The site on this target poses a mixed chemical problem. Two large aromatic side chains offer a greasy place to dock, but acidic groups crowd around them, with a few basic and polar residues in between. A binder has to find side chains that suit all of these neighbors at once.

The target is the porin domain-containing protein from Hydrogenophilus; porins are barrel-shaped proteins that form channels through outer membranes. The binder is a nanobody, a single antibody domain that reaches its target mainly through three loops, CDR1, CDR2 and CDR3. Everything below is computed, not measured: the structures are models, and the verdicts on binding are predictions taken from how a model rates each interface.

Target sequence: MSVDDAGTMDAGGKKVEAGWSKAGDVRAWEVAAGFSPAEHWEIGVAWDREKDHASRERDRGGSLSVKWVPVQTDTGWSVGALFELGHRQWRSHATDEKDTYQTMSALGLATYRTNAHVIHLNVGVARDTQSDENTAVWGLGYEYELAETVALLAQYYGEEGSSPVRGVGVRWTVAEGMKVGVMVDRTTGRDRETAVALSWAWEF

Starting nanobody: QVQLVETGGGLVQPGGSLRLSCTASGFTFDKRLVTWYRQAPGKQRELVAVIGSGNDKTNYTDSVRGRFTISRDNTKNMVYLQMNSLKPEDTAVYYCNVHRLESWGQGTQVTVSS

Structure prediction before any mutation:
Amino acid sequence: MSVDDAGTMDAGGKKVEAGWSKAGDVRAWEVAAGFSPAEHWEIGVAWDREKDHASRERDRGGSLSVKWVPVQTDTGWSVGALFELGHRQWRSHATDEKDTYQTMSALGLATYRTNAHVIHLNVGVARDTQSDENTAVWGLGYEYELAETVALLAQYYGEEGSSPVRGVGVRWTVAEGMKVGVMVDRTTGRDRETAVALSWAWEF
Amino acid sequence: QVQLVETGGGLVQPGGSLRLSCTASGFTFDKRLVTWYRQAPGKQRELVAVIGSGNDKTNYTDSVRGRFTISRDNTKNMVYLQMNSLKPEDTAVYYCNVHRLESWGQGTQVTVSS
Repeated sequence: MSVDDAGTMDAGGKKVEAGWSKAGDVRAWEVAAGFSPAEHWEIGVAWDREKDHASRERDRGGSLSVKWVPVQTDTGWSVGALFELGHRQWRSHATDEKDTYQTMSALGLATYRTNAHVIHLNVGVARDTQSDENTAVWGLGYEYELAETVALLAQYYGEEGSSPVRGVGVRWTVAEGMKVGVMVDRTTGRDRETAVALSWAWEF
Repeated sequence: QVQLVETGGGLVQPGGSLRLSCTASGFTFDKRLVTWYRQAPGKQRELVAVIGSGNDKTNYTDSVRGRFTISRDNTKNMVYLQMNSLKPEDTAVYYCNVHRLESWGQGTQVTVSS
């Protein structure tokens, strides 16, 4: 899911994640690793690469994130924040031009859990060194526990100046601490575009 | 809410010149990369020229190098593409776009025909 949860691993917990996505001529890969040095805290690193095969442009980068969830419950509300810093490189293979830039974001996170239902809310801002303006970002996520190993997912998210995205998906627990998922996302509005994303995660 | 507007296209004979203009409503280019693309009928959209934060940070595809010049005027919030020595193979709809902006304008048609 593109909407973040207000939750961390137990202290000492570790995870690795991988993903792939396609939207039109754009393909992307991502990998991430994270650990919780203490209760309510999670630190992550990620690397991703996105390539538009039609225009021959590539955008890649690494990021460092910190998640803090001071209010974390198994039923009811959990509340936290997510901070991320990124270093990225854009390159055009058509002109051989390239550019590096930094990104940063801060999100407020909330998650409500009751029985088989989970609702996520994200609200925040993002900025990069290519602009003097902050961009508002937001997200709404929903999970339904269809079975102990299967969750149905829905999401609706966006950022200032762009059309919102809506999506549905499924997440399977395929082994202890190991999950796979698929999401199908579509932009709303006139320039509709469909994206498919595959994900894998292992918590140990 | 962000709208890119391309202007300056038209019909011209081979060897002629055109100057395209790009601006954005509700948005300032700042230091963002601005790219000109073109799309001929039945072909994929291709990148033509790119300009960074200033007029000295430009690059072009080989097919237009030496003939096209991209420039920007931040005081007017404008990006330009000067196209000289036009050839029939330059016929296309031309679009400007801003790096990491997920919005496209209608483009401007350039037709090079004798």

Residues are numbered straight along each chain, not by an antibody scheme. On the target, the aromatics are Trp90 and Tyr101, and the acids include Glu57, Asp59, Glu97, Asp99 and Asp128. Gln130 sits in a loop at the site. In the starting model, the binder's Leu33 (CDR1) and Val50 (CDR2) rest against Trp90, its His99 (CDR3) reaches Asp59, Gln130 and both aromatics, and its Arg100 (CDR3) pairs with Asp128. Each mutant below is built on the best design so far, called the template.

## Lys57→Glu

Position 57 is in CDR2. In the template, the binder's Lys57 makes no lasting contact with the target, so this replacement swaps a positive charge for a negative one at the interface's edge.

Scoring Lys57→Glu suggests poorer binding to the target, so the template stays as it is. The model doesn't place the new side chain with confidence. A likely reason is charge: the target is rich in acids here, and another negative group is a poor match for them.

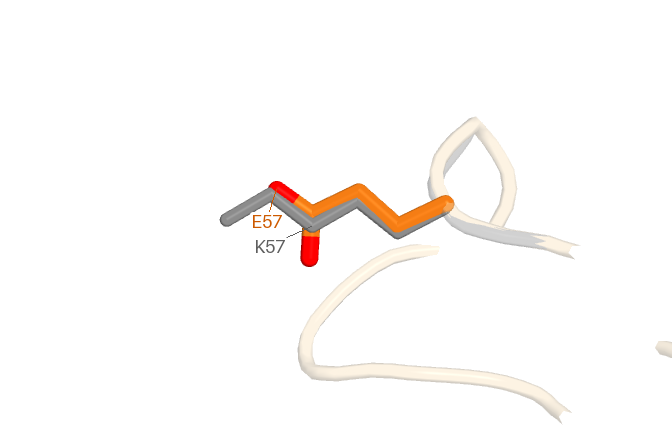
Lys57→Glu on the binder, with the old side chain in gray and the new one in orange; target residues are blue in these views, but none is close enough to be drawn here. Only one of the repeated predictions is pictured each time, with dashes for its possible hydrogen bonds; a bond that most other predictions lack is treated as absent in the text.

## Leu33→Asn + Asn59→His

Leu33 in CDR1 lies against the target's Trp90 and Asp99. Asn59 in CDR2 hydrogen-bonds to the backbone of the target's Thr95 and also touches Glu97. This mutant makes one greasy residue polar and gives the other position a larger, ring-bearing side chain.

In simulations of the complex with the target, the double mutant is predicted to bind about as favorably as the template, which is kept. Neither new side chain has a position the model is sure of, so the contacts can't say whether both replacements are neutral or one offsets the other.

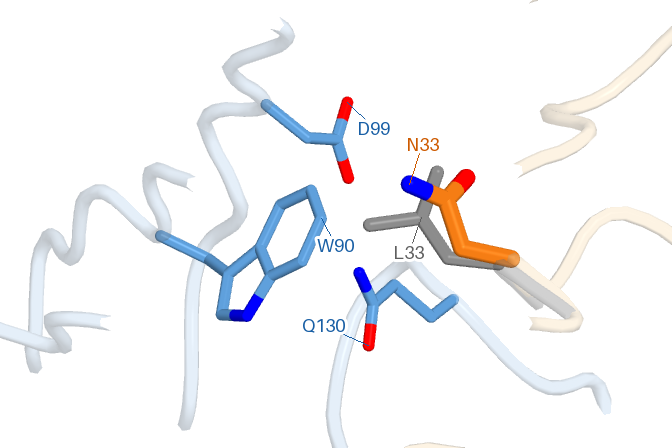
Leu33→Asn from the double mutant, laid onto the template's pose, with the target's Trp90, Asp99 and Gln130.

## Asn59→His + Arg100→Lys

The same Asn59 replacement returns with a different partner. Arg100, in CDR3, forms a salt bridge with the target's Asp128 and rests against Tyr101. Lysine keeps the positive charge but has a differently shaped end.

Asn59→His + Arg100→Lys on the binder: predicted binding roughly flat vs. the template, which again carries forward. Both new side chains are modelled without certainty. Keeping the charge at position 100 may help to hold the level, but with two replacements made together that is only a guess.

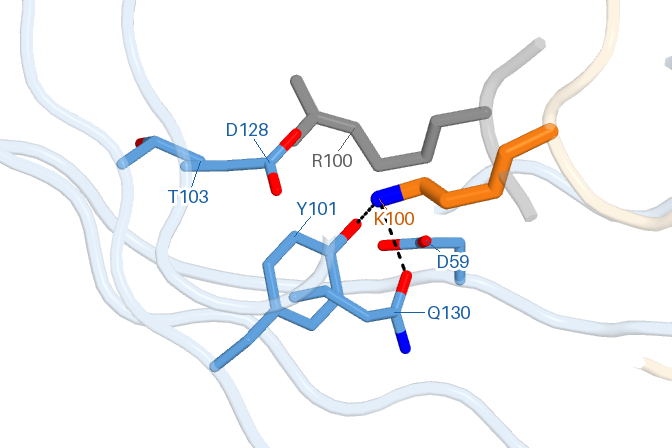
Arg100→Lys from the double mutant, near the target's Asp59, Tyr101, Thr103, Asp128 and Gln130.

## Asn59→Gly

Now position 59 changes alone. The template's Asn59 still has its hydrogen bond to the backbone of the target's Thr95 and its contacts with Thr95 and Glu97. Glycine has no side chain to make any of them.

In silico, the Asn59→Gly mutant's predicted affinity improves over the template's, and it becomes the new template. What remains at position 59 is a light brush against Thr95 and Glu97, while the binder's Asp30 gains a contact with the target's Ser131. The contacts don't account for the gain: a hydrogen bond goes, and little visibly replaces it.

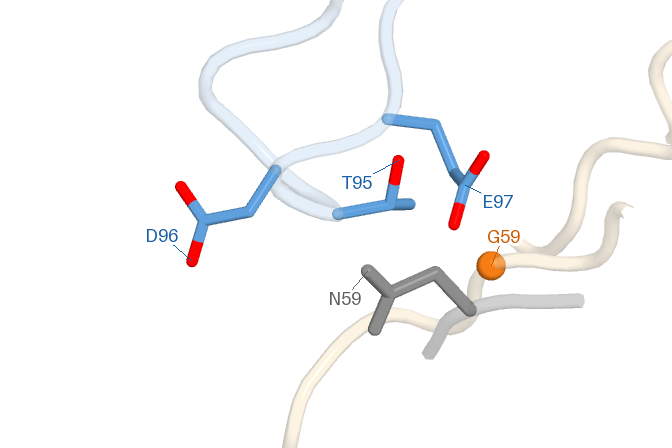
Asn59→Gly on the binder, beside the target's Thr95, Asp96 and Glu97.

## His99→Leu

His99 is in CDR3. In the current template, it hydrogen-bonds to the target's Asp59 and lies against Trp90 and Tyr101. Leucine gives up the hydrogen bond for a purely greasy side chain.

His99→Leu, when placed in the template, favorably shifts predicted binding to the target, and it is carried forward. Leu99 touches Trp90, Tyr101 and Gln130. Around it, the binder's Arg32 meets Ser131, the backbone of Leu33 hydrogen-bonds to Gln130, and Ser53 hydrogen-bonds to Asp99. Asp30 loses its contacts with Ser131, and Lys31 its backbone hydrogen bond with Gln130. The likely reason is that an oily side chain suits the two aromatics better than a polar one.

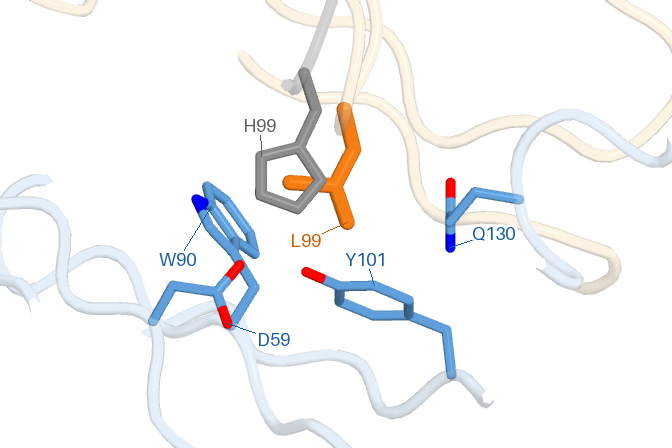
His99→Leu on the binder, among the target's Asp59, Trp90, Tyr101 and Gln130.

## Leu33→Pro

Leu33 now does two jobs: its side chain lies against the target's Trp90 and Asp99, and its backbone hydrogen-bonds to Gln130. Proline is still nonpolar, but its ring ties the side chain back to the backbone, and it lacks the backbone N–H that other residues have.

The flag on predicted affinity for Leu33→Pro reads down, and a long way down. The template stands. The model has no settled position for Pro33, but a rigid residue that can't fill leucine's place is a plausible cause.

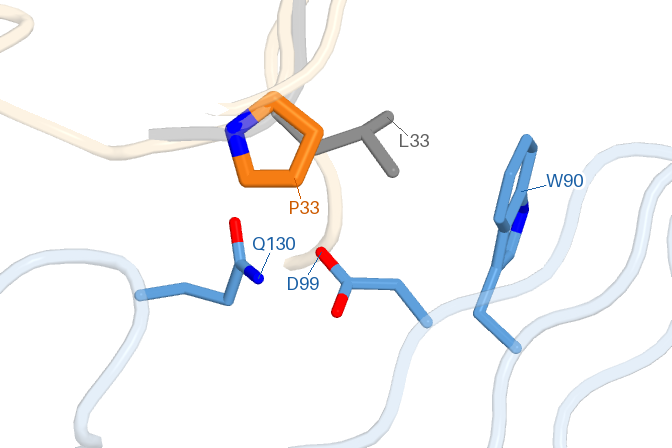
Leu33→Pro on the binder, laid onto the template's pose, with the target's Trp90, Asp99 and Gln130.

## Arg32→Ile + Leu33→Thr

These neighbors both sit in CDR1. Arg32 lies against the target's Gln130 and Ser131, and Leu33 has the contacts just described. The mutant makes position 32 greasy and position 33 smaller and more polar.

Scoring Arg32→Ile + Leu33→Thr suggests much poorer binding to the target, and the template is unchanged. Neither new side chain is placed reliably. Threonine offers Trp90 less greasy surface than leucine, which may be part of the cause, but the pair can't be separated.

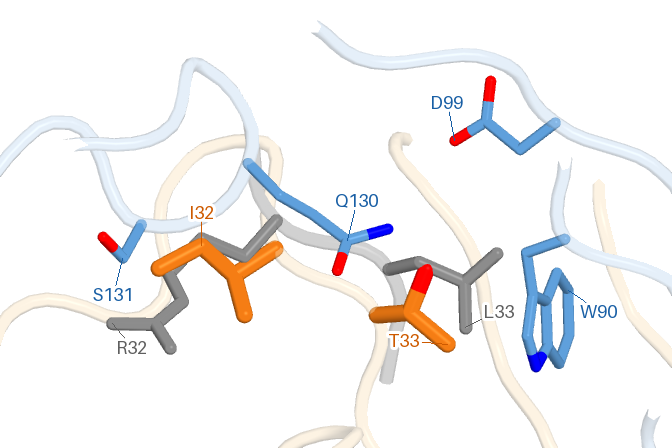
Arg32→Ile and Leu33→Thr on the binder, with the target's Trp90, Asp99, Gln130 and Ser131.

## Thr35→Ala + Gly52→Leu

Thr35, at the end of CDR1, only grazes the target's Trp90. Gly52, in CDR2, has no lasting contact. One replacement trims a side chain, and the other adds a sizable greasy one.

In simulations of the complex with the target, the double mutant is predicted to bind more favorably than the template, and it takes the template's place. Ala35 has no lasting contact, while Leu52 lightly meets Trp90, Glu97, Lys98 and Asp99. Arg100 loses its contact with Gln130. The added greasy surface near Trp90 may help, but the two replacements arrive together, so neither can claim the gain.

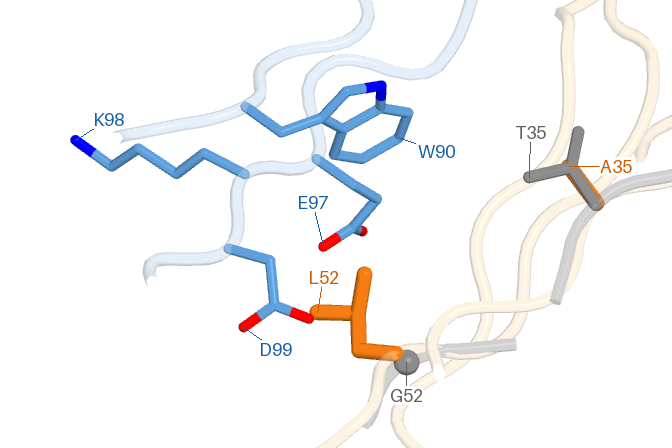
Thr35→Ala and Gly52→Leu on the binder, near the target's Trp90, Glu97, Lys98 and Asp99.

## Leu33→Glu + Ser53→Lys

Leu33 keeps its contacts with the target's Trp90 and Asp99 and its backbone hydrogen bond to Gln130. Ser53, in CDR2, hydrogen-bonds to Asp99 and Gln130. The mutant brings in one negative and one positive charge.

Leu33→Glu + Ser53→Lys on the binder: predicted binding far down vs. the template, which stays. There are new contacts: Glu33 hydrogen-bonds to Gln130, Lys53 to the backbone of Thr129 and Gln130, and Arg100 pairs with Asp59. But Glu33 also sits near the like-charged Asp99, and Leu99 loses its contacts with Tyr101 and Gln130. Repulsion at position 33 is a reasonable suspect, though the pair leaves it unproven.

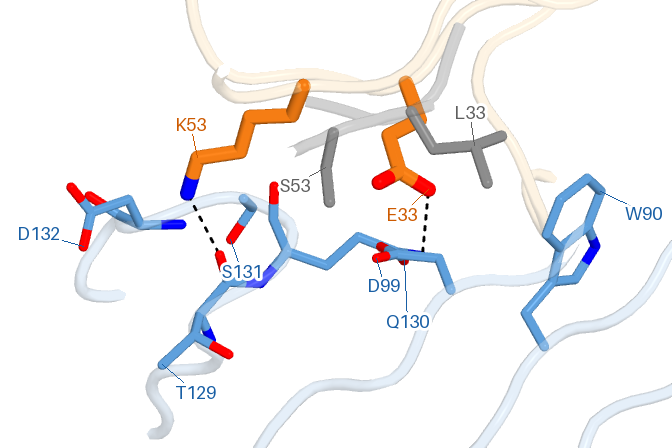
Leu33→Glu and Ser53→Lys on the binder, with the target's Trp90, Asp99, Thr129, Gln130, Ser131 and Asp132.

## Gly26→Ser

Gly26, at the start of CDR1, makes only a faint contact with the target's Glu133. Serine adds a small polar side chain.

In silico, the Gly26→Ser mutant's predicted affinity is about on par with the template's, and the template is kept. Ser26 touches Glu133 just as faintly, while Arg32 picks up a hydrogen bond to the backbone of Gln130. A small change at the rim probably matters little.

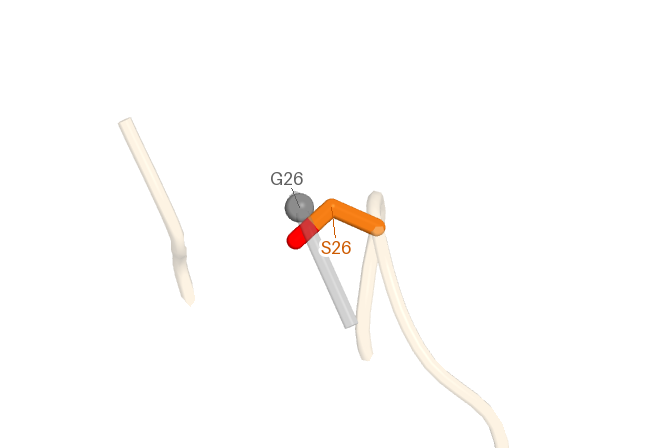
Gly26→Ser on the binder, with no target residue close enough to be drawn.

## Arg32→Thr + Arg100→His

Arg32 touches the target's Gln130 and Ser131. Arg100 forms its salt bridge with Asp128 and lies against Tyr101, with the like-charged Arg88 also near. Both arginines give way to smaller side chains.

Arg32→Thr + Arg100→His, when placed in the template, unfavorably shifts predicted binding to the target, so neither is kept. Thr32 hydrogen-bonds to the backbone of Gln130, and His100 keeps Tyr101 but not Asp128. The lost salt bridge is a likely contributor, though the change at position 32 may share the blame.

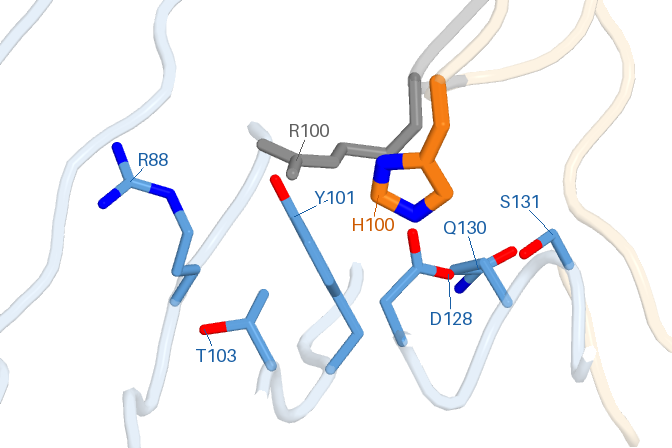
Arg100→His from the double mutant, near the target's Arg88, Tyr101, Thr103, Asp128, Gln130 and Ser131.

## Lys31→Thr

Lys31, in CDR1, lightly touches the target's Thr129 and Gln130. Threonine is shorter and uncharged.

The predicted affinity flag for Lys31→Thr reads flat, near enough, and the template remains. Thr31 has no lasting contact. Elsewhere, Leu52 meets Asp99, Arg100 hydrogen-bonds to Tyr101, and Lys57 loses some of its contact with Glu97. Little is lost at position 31 itself, which fits the small effect.

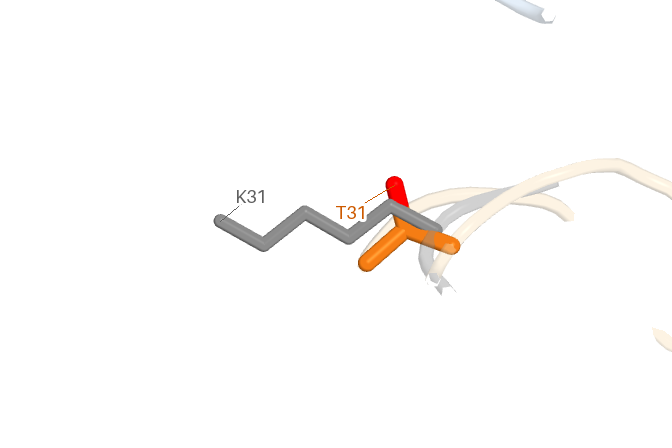
Lys31→Thr on the binder, with no target residue close enough to be drawn.

## Lys57→Arg

In the current template, Lys57 does have a partner: it forms a salt bridge with the target's Glu97 and lies against it. Arginine keeps the positive charge.

Scoring Lys57→Arg suggests nearly unchanged binding to the target, and lysine stays. Arg57 also pairs with Glu97, so like replaces like.

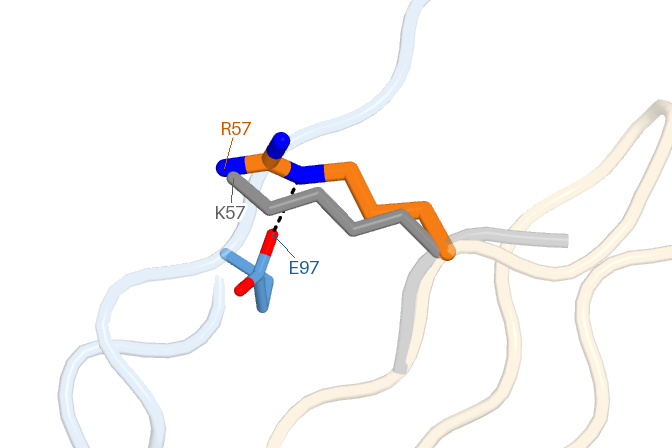
Lys57→Arg on the binder, facing the target's Glu97.

## Leu33→Phe

Leu33 still rests on the target's Trp90 and Asp99, with its backbone hydrogen-bonded to Gln130. Phenylalanine is greasy too, but larger and aromatic.

In simulations of the complex with the target, the Leu33→Phe mutant is predicted to bind far less favorably than the template, which holds. Phe33 keeps Trp90 and the backbone hydrogen bond but loses Asp99. Arg32 gains a hydrogen bond to the backbone of Gln130, and Leu47 newly touches Trp90 and Thr95. These contacts don't explain so large a drop; the ring may simply be too big for the space.

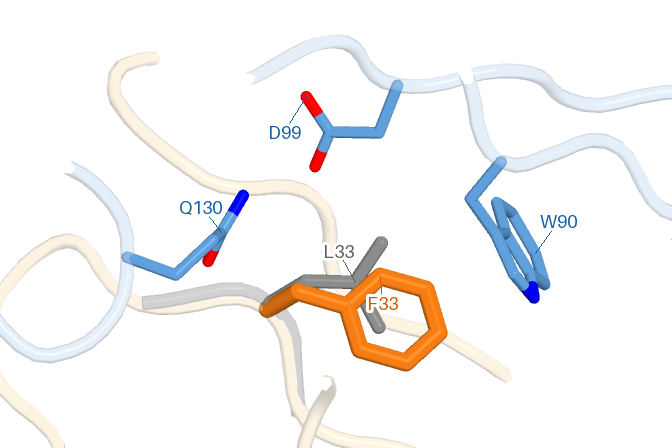
Leu33→Phe on the binder, with the target's Trp90, Asp99 and Gln130.

## Lys57→His

Lys57 again starts from its salt bridge with the target's Glu97. Histidine is smaller and often uncharged at neutral pH.

Lys57→His on the binder: predicted binding about flat vs. the template, which goes unchanged. His57 hydrogen-bonds to Glu97, so a polar partner seems to serve here about as well as a charged one.

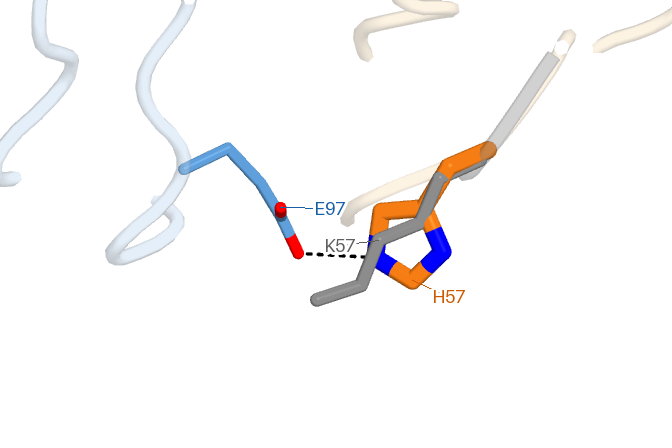
Lys57→His on the binder, facing the target's Glu97.

## The final design

The best design carries Asn59→Gly, His99→Leu, Thr35→Ala and Gly52→Leu, and its predicted binding is far better than the starting nanobody's.

Final nanobody: QVQLVETGGGLVQPGGSLRLSCTASGFTFDKRLVAWYRQAPGKQRELVAVILSGNDKTGYTDSVRGRFTISRDNTKNMVYLQMNSLKPEDTAVYYCNVLRLESWGQGTQVTVSS

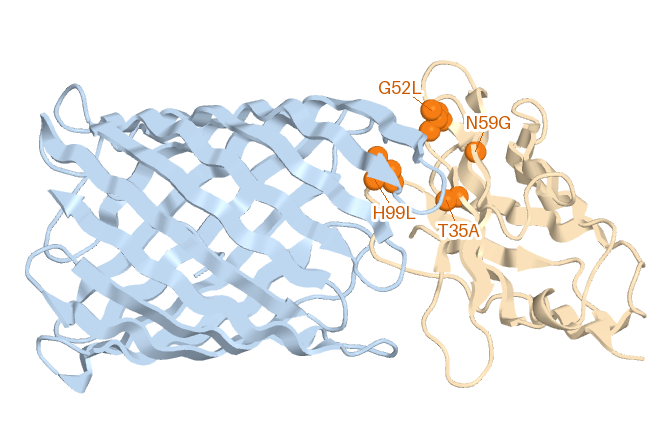
The whole final complex, with the target in pale blue, the binder in pale orange, and the side chains that differ from the start as orange spheres.

## What this target wants from a binder

The predictions favor a greasy center. Leu99 suits Trp90 and Tyr101 better than histidine does, and Leu52 may add to that surface, though it is tested only alongside Thr35→Ala.

Position 33 looks the least forgiving. In the later templates, proline and phenylalanine each cost a great deal alone, as do threonine and glutamate in pairs. Only asparagine, paired with Asn59→His in the starting design, comes out level. Leucine is the safe choice: greasy, but not bulky.

Around that center, positive charge has its uses. Arg100 pairs with Asp128, and the mutant that puts histidine there, along with a change at Arg32, is predicted to be worse; lysine, also tested in a pair, holds level. At position 57, lysine, arginine and histidine score alike opposite Glu97, while glutamate does worse, so the thing to avoid is a negative charge.

Position 59 is predicted to favor glycine over asparagine, for reasons the contacts don't show. The rim positions 26 and 31 tolerate the changes tried. Tyr37 and Val50, which meet Glu57 and Trp90 in the final model, are never varied, so their importance is still an open question.